# Substitutions in an antibody Fv against a Bdellovibrio ATPase

How can an antibody grip a site built largely from loops? On this putative cation-transporting ATPase from Bdellovibrio, the site mixed glycines, cysteines and a histidine with charges of both signs and little hydrophobic surface. Burying polar groups strips away their water, a cost that a binder has to repay.

Target sequence: MKKLLAVTALLLSQTALAETITYEVEGMHCGSCAKSIKAQVCKMDGLEKCDVTVGKVIVSPKAGSTISQDQIQAAISKAGEYKIINSSKSK

Starting Fv: VH: EVQLVQSGAEVKKPGSSVKVSCKASGYTFTKYDIHWVRQAPGQGLEWIGEIITLRGYTKYNQKFKDRATLTVDKSTSTAYMELSSLRSEDTAVYYCARLVGISGGGILDVWGQGTLVTVSS VL: DIQMTQSPSSVSASVGDRVTITCKASQSVDDFLAWYQQKPGKSPKLLIYKFVGPQSGVPSRFSDSGSGTDFTLTISSLQPEDFATYFCQQTYGFPYTFGGGTKVEIK

Co-folded model of the target and the binder:
């Protein structure tokens, strides 16, 4: 059945789309710096995973959501003078 | 080898200024921030401030905010600390140090040899 | 500012002794605490920091423990090269602050 194959392909593509993005953040040198950035970034809608450690913001979008680097930077900037200087994808 | 080499000892009068240099070698200067720390004779360590070497952005201990100025010269891989309105209690060894560890927290892994600044009449 | 209270200010010890140095923070610094060693006339040297992976060149006789407000540095069997002043530093918040130091002296 042609319809059944299409449904199967959609289900497989959903499981393959989740990515973890790690942003390196200049200026985030202290524990309280990381805490402040975490409070701003991890309250954003559309995140499946969100973790912030000194120097790094690690996020995964929810299925069907997109989160741009500019949106992450905007959230980070609410905590202070911090700048994304690099990004990488992994799983 | 990663090194931070500081300018020589200075004797200053109260009310004057001092500018200490810190020349980096053995690594990419703009990838690591420079911090300044002082140690008065027989005393502990006191953090003065930091400079992000890539952007020249600074953060100061509030105690020093109105008197300390941190700068860099990227072309010579050299950081500078200027302290104005010197008083006798500013007599100390002044250190520059490199901040390392984007992951796992900020630590001062490479230190300059120190610069003794003596403030006396 | 986060105050770091280090004790003792000095300790007199012999080679082979176990030495314990404590740091207390005026508020929680989580795990953001580093230990430095400073020999007379020299700059401080990073000794232990939890978030820097295995430190090459730091002898296994040095260990740290604690979290939050109470931290210890232990030298399990003191060696001649360990006679120095030791400082803790919190890296949780600005301004960074240091303990007052512990001078480890030969008895």
């Amino acid at each position: 059945m042609k319809k059944l194959l299409a449904v199967t392909a959609l289900l497989l593509s959903q499981t393959a789309l989740a990515e973890t993005i790690t942003y390196e953040v200049e200026g985030m040198h202290c524990g309280s710096c990381a805490k402040s950035i975490k409070a701003q970034v991890c309250k954003m809608d559309g995140l499946e995973k969100c973790d912030v450690t000194v120097g790094k913001v690690i996020v995964s979008p929810k299925a069907g959501s997109t989160i741009s680097q500019d949106q992450i930077q905007a959230a980070i900037s609410k905590a202070g003078e911090y700048k994304i200087i690099n990004s990488s994808k992994s799983k | 080898e990663v090194q931070l080499v500081q300018s020589g000892a200075e004797v200053k009068k109260p009310g004057s200024s001092v500018k200490v240099s810190c020349k980096a070698s053995g690594y990419t200067f703009t990838k690591y921030d420079i911090h300044w720390v002082r140690q008065a004779p027989g005393q502990g360590l006191e953090w003065i401030g930091e400079i992000i070497t890539l952007r020249g952005y600074t953060k100061y201990n509030q105690k020093f905010k109105d008197r300390a100025t941190l700068t860099v010269d990227k072309s010579t891989s050299t950081a500078y600390m200027e302290l104005s309105s010197l008083r006798s209690e500013d007599t100390a060894v002044y250190y520059c140090a490199r901040l390392v560890g984007i992951s796992g927290g900020g630590i001062l892994d490479v230190w300059g040899q120190g610069t003794l600044v003596t403030v006396s009449s | 500012d986060i105050q770091m209270t280090q004790s003792p200010s000095s300790v007199s010890a012999s080679v082979g002794d176990r030495v314990t140095i404590t740091c207390k923070a005026s508020q929680s610094v989580d795990d953001f605490l580093a230990w430095y060693q400073q020999k007379p006339g020299k700059s401080p040297k990073l000794l232990i920091y939890k978030f820097v992976g295995p430190q090459s060149g730091v002898p296994s006789r040095f260990s740290d423990s604690g979290s939050g407000t109470d931290f210890t540095l232990t030298i399990s069997s003191l060696q001649p090269e360990d006679f120095a002043t030791y400082f803790c530093q919190q890296t949780y918040g600005f301004p960074y602050t240091f303990g007052g130091g512990t001078k480890v002296e030969i008895k």

Residues are numbered sequentially along each chain, not by an antibody scheme. All structures and binding effects were computed with a model rather than measured.

## Step 1: heavy-chain L99E/I102Y

In CDR-H3, L99 rested against target H29, while I102 touched target G55 and shared a backbone hydrogen bond with it. With L99E/I102Y, the binder was predicted to bind less avidly than the start. No reliable pose emerged, so neither the new charge nor the larger ring could be singled out.

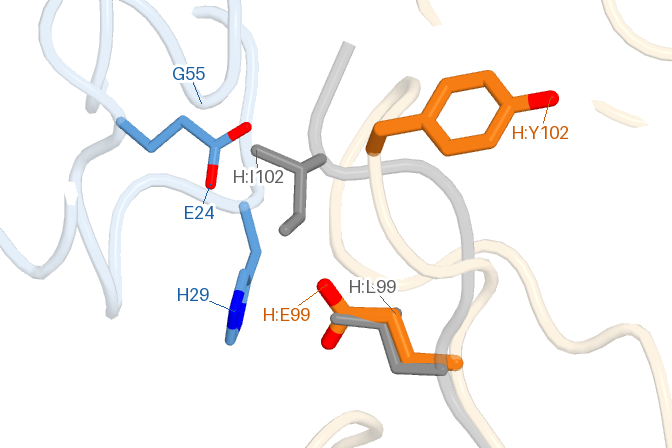
Heavy-chain L99E/I102Y laid onto the earlier pose, with old side chains gray, new ones orange, and target E24, H29 and G55 blue. In every panel, a dashed line is a polar contact in that particular model; the text goes by what most predictions agree on, which may be fewer bonds.

## Step 2: light-chain Y96I

Y96 in CDR-L3 hydrogen-bonded to the backbone of target H29 and lay against C30. After Y96I, the modelled hold was looser than that of the running best. The pose was uncertain, but isoleucine's lack of a hydroxyl offered a plausible reason.

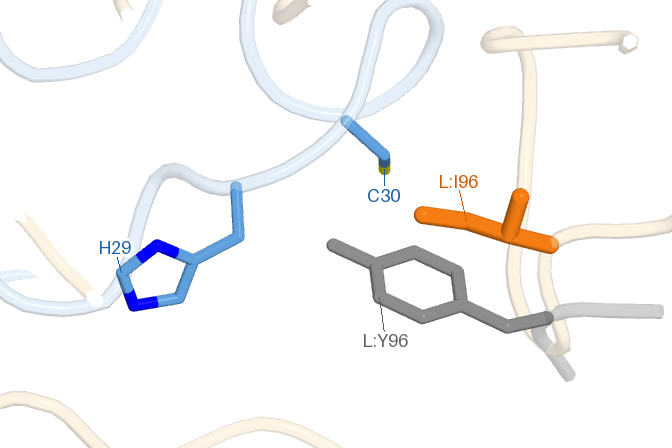
Light-chain Y96I with target H29 and C30.

## Step 3: heavy-chain G105A/light-chain F32I

G105 in CDR-H3 grazed target H29 and V54, and F32 in CDR-L1 covered target G31 and V54. The thing to know about this pair was that it weakened the predicted interaction. Without a trustworthy pose, crowding by the new methyl and loss of the ring both remained possible causes.

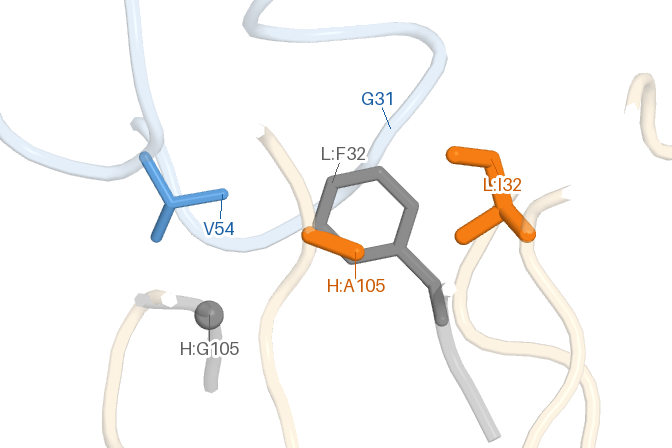
Heavy-chain G105A/light-chain F32I with target G31 and V54.

## Step 4: heavy-chain G104I

G104 in CDR-H3 made no consistent target contact. With G104I, less avid binding was expected. The complex could not be placed reliably, and contacts did not explain the loss, though the loop may have needed glycine's flexibility.

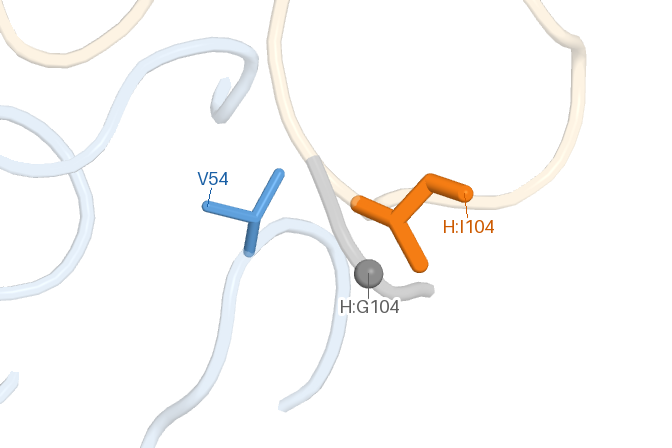
Heavy-chain G104I laid onto the earlier pose, with target V54.

## Step 5: light-chain Y92I

Y92 in CDR-L3 made backbone hydrogen bonds with target G31 and S32, lay across both and K35, and hydrogen-bonded to K35. After Y92I, the binder was predicted to hold on more loosely. No dependable pose resulted; perhaps a branched side chain covered this stretch less well than a flat ring.

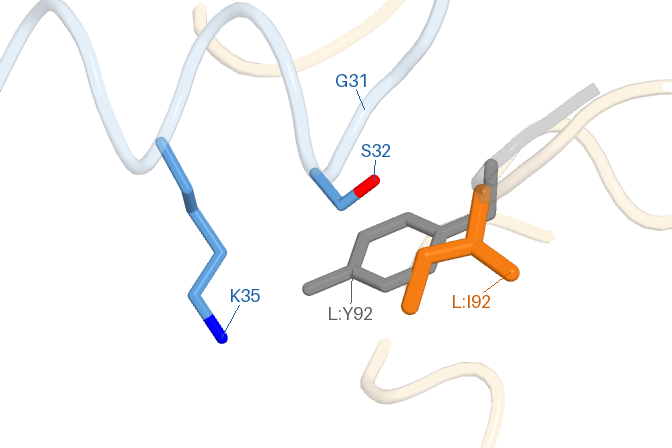
Light-chain Y92I with target G31, S32 and K35.

## Step 6: heavy-chain S103N/light-chain F32W

S103 in CDR-H3 hydrogen-bonded to target K56, and F32 sat on target G31 and V54. The main point about this pair was a weaker computed interaction. Either larger side chain might have fitted poorly, but the geometry was too uncertain to tell.

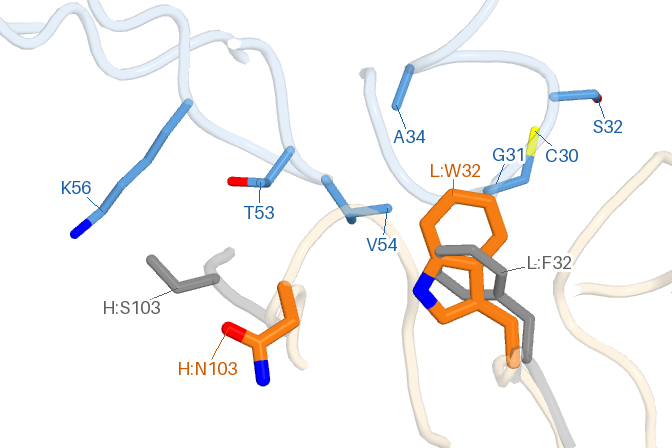
Heavy-chain S103N/light-chain F32W laid onto the earlier pose, with target residues including G31, V54 and K56.

## Step 7: heavy-chain E50N/light-chain Y92S

E50 in CDR-H2 hydrogen-bonded to target H29, while Y92 spanned target G31, S32 and K35. With both replaced, the prediction was for less avid binding. No convincing pose showed whether the missing charge or the missing ring mattered more.

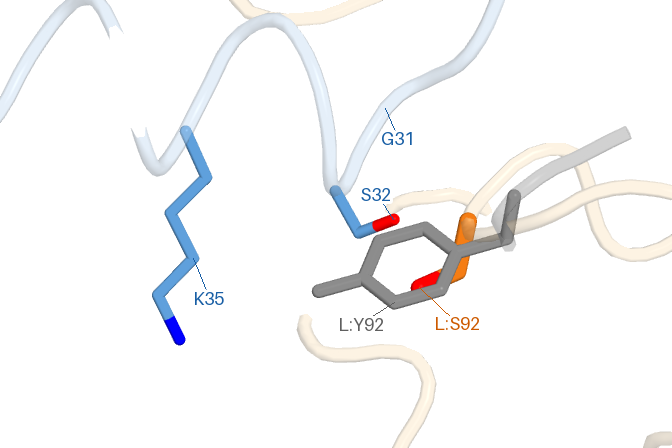
Light-chain Y92S with target G31, S32 and K35.

## Step 8: heavy-chain G101I

G101 in CDR-H3 had no lasting contact with the target. After G101I, the modelled hold was tighter, and this variant became the running best. I101 packed against target V54, although heavy-chain I102 lost its packing on target G55. Pairing two aliphatic side chains probably buried some of the site's scarce hydrophobic surface.

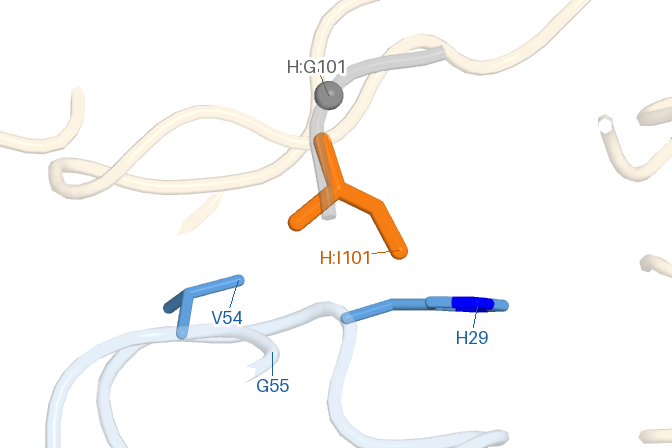
Heavy-chain G101I with target H29, V54 and G55.

## Step 9: heavy-chain D33A

D33 in CDR-H1 pressed against target H29 and hydrogen-bonded to it. The thing to know about D33A was that it greatly strengthened the predicted interaction, so it was carried forward.

A33 hardly reached H29, so contacts alone did not explain the gain. With heavy-chain E50 also engaging that histidine, burying a second carboxylate may have cost more than its hydrogen bond returned.

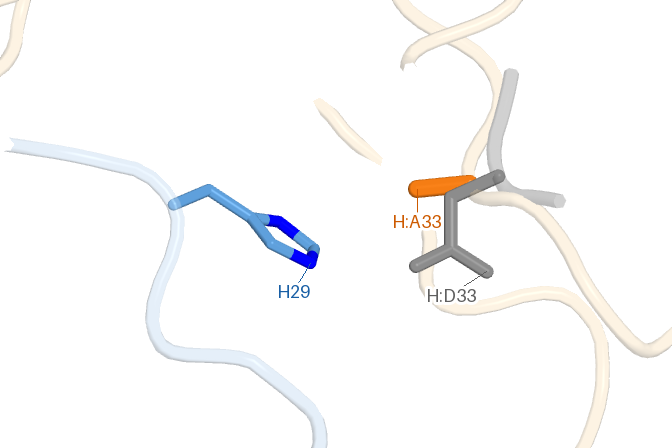
Heavy-chain D33A with target H29.

## Step 10: light-chain Y92S

Y92, still covering target G31, S32 and K35, was now changed to serine on its own. With Y92S, the binder was expected to bind less avidly than the running best. The backbone hydrogen bonds survived, but the packing and the bond to K35 vanished, suggesting that the side chain contributed in its own right.

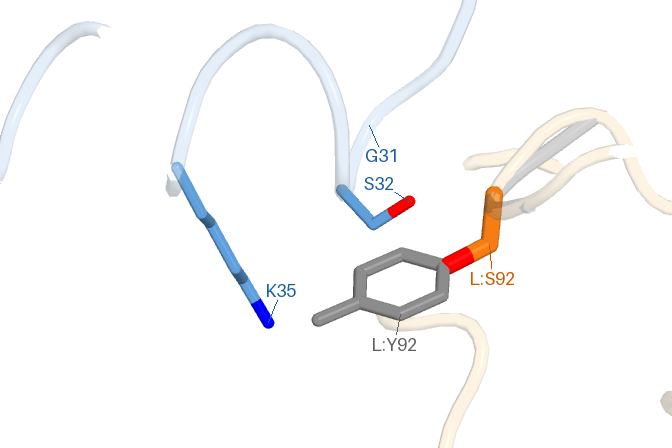
Light-chain Y92S with target G31, S32 and K35.

## Step 11: heavy-chain R55M

R55 in CDR-H2 leaned on target E26 and K83 and formed a salt bridge with E26. After R55M, the computed hold was looser. M55 only brushed K83, and new packing of heavy-chain E50 on target H29 apparently could not replace arginine's charge pairing and contacts.

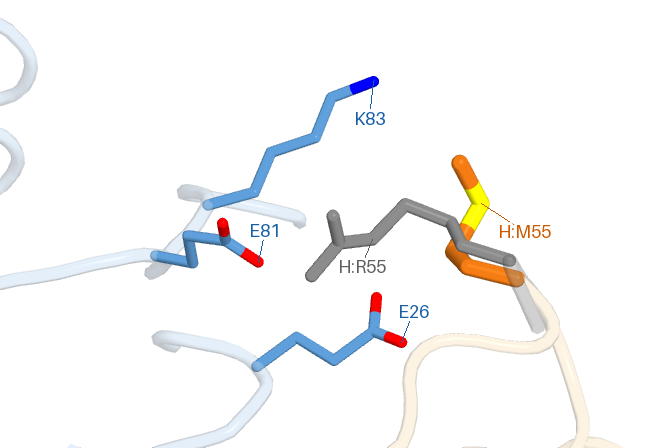
Heavy-chain R55M with target E26, E81 and K83.

## Step 12: light-chain Y96S

Y96 still hydrogen-bonded to the backbone of target H29. The point about Y96S was that it weakened the modelled interaction. S96 made no stable contact, and light-chain F94 lost its packing on target C30 and C33. Taken with Y96I, this suggested a need for tyrosine's combination of reach and hydroxyl.

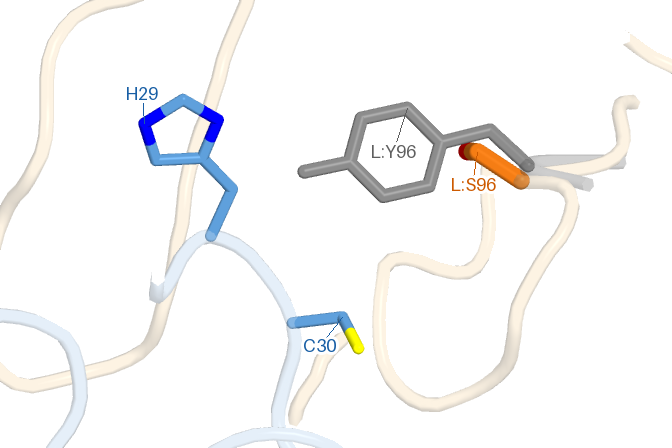
Light-chain Y96S with target H29 and C30.

## Step 13: light-chain Y92F

This substitution removed the hydroxyl from Y92, which hydrogen-bonded to target K35 and covered G31, S32 and K35. With Y92F, the binder was predicted to bind much as before, and the running best stood. F92 kept the packing and backbone bonds, losing only the bond to K35. The ring, absent from isoleucine and serine, therefore seemed to be what counted.

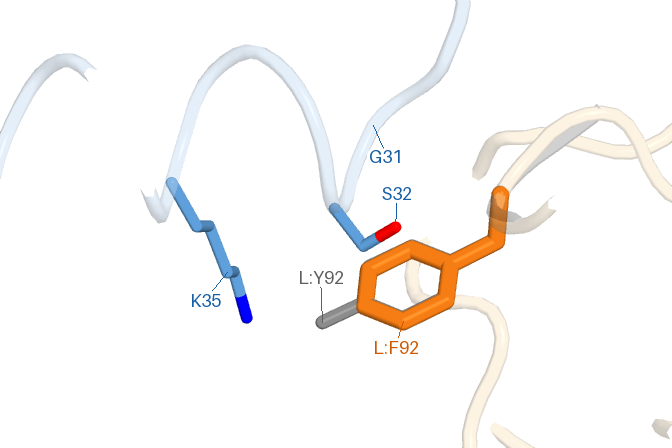
Light-chain Y92F with target G31, S32 and K35.

## Step 14: heavy-chain L99I

L99 lay against target H29. After L99I, the modelled binder held on about as tightly as the running best, and leucine stayed. I99 made the same contact, so hydrophobic bulk probably mattered more than the branch point.

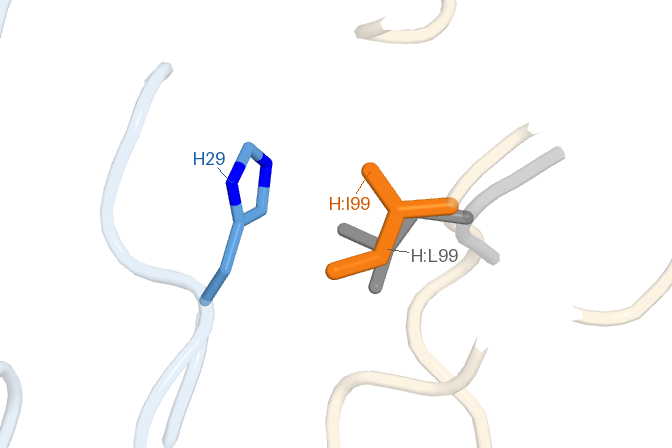
Heavy-chain L99I with target H29.

## Step 15: heavy-chain K59T

K59 in CDR-H2 skimmed target G27, C33 and Y82. The thing to know about K59T was that it left the predicted interaction essentially alone, and it was not kept.

T59 had no persistent contact, and light-chain F94 came off target C30 and C33. Meanwhile, heavy-chain E50 packed against target H29, and heavy-chain R55 gained a salt bridge to target E81 and a hydrogen bond to its backbone. These shifts may have cancelled out.

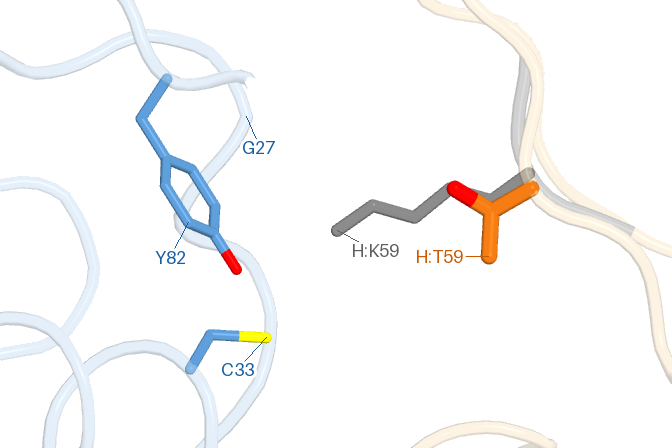
Heavy-chain K59T with target G27, C33 and Y82.

## Step 16: heavy-chain L99T/light-chain F94Y

L99 touched target H29, and F94 in CDR-L3 covered target C30 and C33. With this pair, far less avid binding was predicted.

Y94 kept both cysteine contacts, whereas T99 lost H29. Heavy-chain I101 traded its packing on target V54 for a backbone hydrogen bond to H29, and heavy-chain I102 settled against target E24 and K56. A rearranged CDR-H3 was a plausible cause, although the added hydroxyl of Y94 could not be excluded.

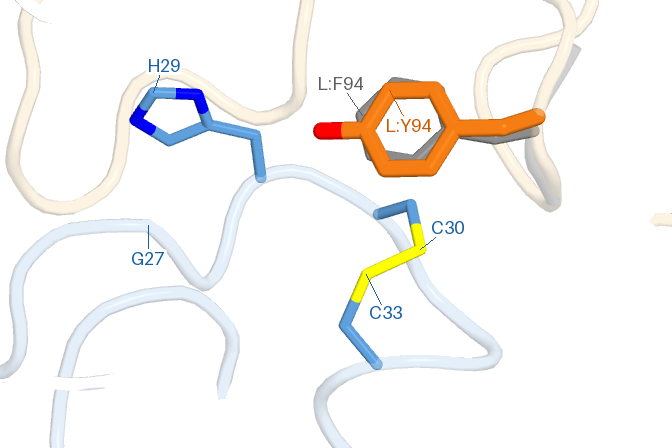
Light-chain F94Y with target G27, H29, C30 and C33.

## Step 17: heavy-chain L54R/light-chain T91S

L54 in CDR-H2 scarcely met target E26, and T91 in CDR-L3 shared a backbone hydrogen bond with target G31. After both substitutions, the computed hold was tighter, giving a new running best.

R54 packed against E26 and formed a salt bridge with it, S91 kept the backbone bond, and heavy-chain R55 gained a hydrogen bond to the backbone of target E81. Charge complementarity may have helped, but neither substitution was tested alone.

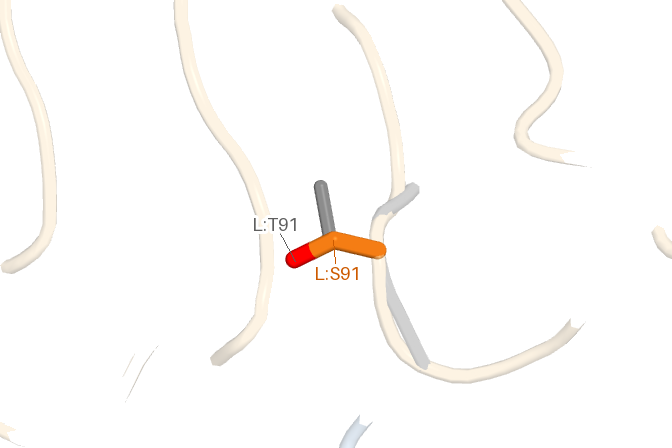
Light-chain T91S, with no target residue near enough to draw.

## Step 18: heavy-chain I52D/light-chain S91D

I52 in CDR-H2 rested on target E26, and S91 bonded through its backbone to target G31. The key fact about this pair was that it greatly weakened the predicted interaction.

D91 kept its backbone bond, while D52 still touched E26, bringing like charges together. Heavy-chain R54 lost its packing on E26 and heavy-chain R55 its bond to target E81, though heavy-chain E50 gained packing on target H29. Repulsion was a likely contributor, but its effect was not separated from that of S91D.

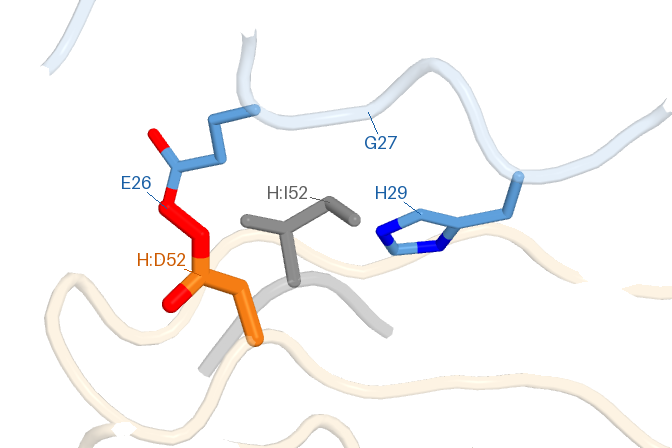
Heavy-chain I52D with target E26, G27 and H29.

## Heavy-chain D33A/L54R/G101I with light-chain T91S

The overall best came from step 17 and was predicted to bind far better than the start, with a confidently modelled interface.

Final Fv: VH: EVQLVQSGAEVKKPGSSVKVSCKASGYTFTKYAIHWVRQAPGQGLEWIGEIITRRGYTKYNQKFKDRATLTVDKSTSTAYMELSSLRSEDTAVYYCARLVIISGGGILDVWGQGTLVTVSS VL: DIQMTQSPSSVSASVGDRVTITCKASQSVDDFLAWYQQKPGKSPKLLIYKFVGPQSGVPSRFSDSGSGTDFTLTISSLQPEDFATYFCQQSYGFPYTFGGGTKVEIK

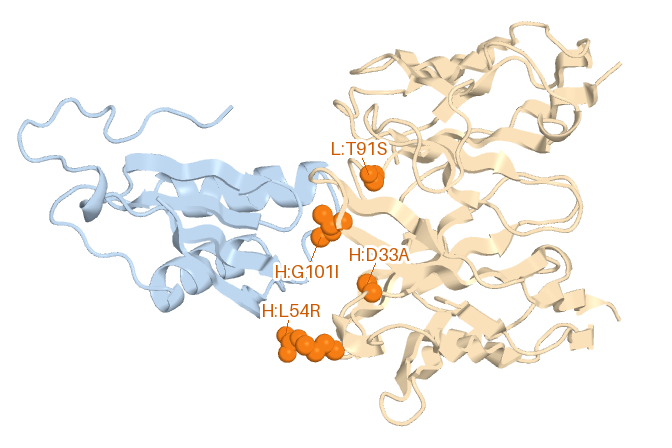
The whole final complex, with the target pale blue, the binder pale orange and side chains that differ from the start as orange spheres.

## What this target wanted from a binder

Around target H29, the predictions favored alanine over aspartate at heavy-chain 33, leucine or isoleucine at heavy-chain 99, and tyrosine at light-chain 96. Along target G31, S32 and K35, they favored tyrosine or phenylalanine at light-chain 92, and against target V54, a hydrophobic isoleucine at heavy-chain 101. Near target E26, they favored arginine at heavy-chain 55, with a second at 54 supported only alongside light-chain T91S. Heavy-chain E50 and I52 and light-chain F32 and F94 also lined the interface, but were varied only in pairs.

The predictions argued against removing the ring at light-chain 92 or 96 and against bulk at heavy-chain 104. Paired substitutions also cautioned against a polar residue at heavy-chain 99 and an acid facing target E26. Overall, they favored close packing and complementary charge over keeping every possible hydrogen bond.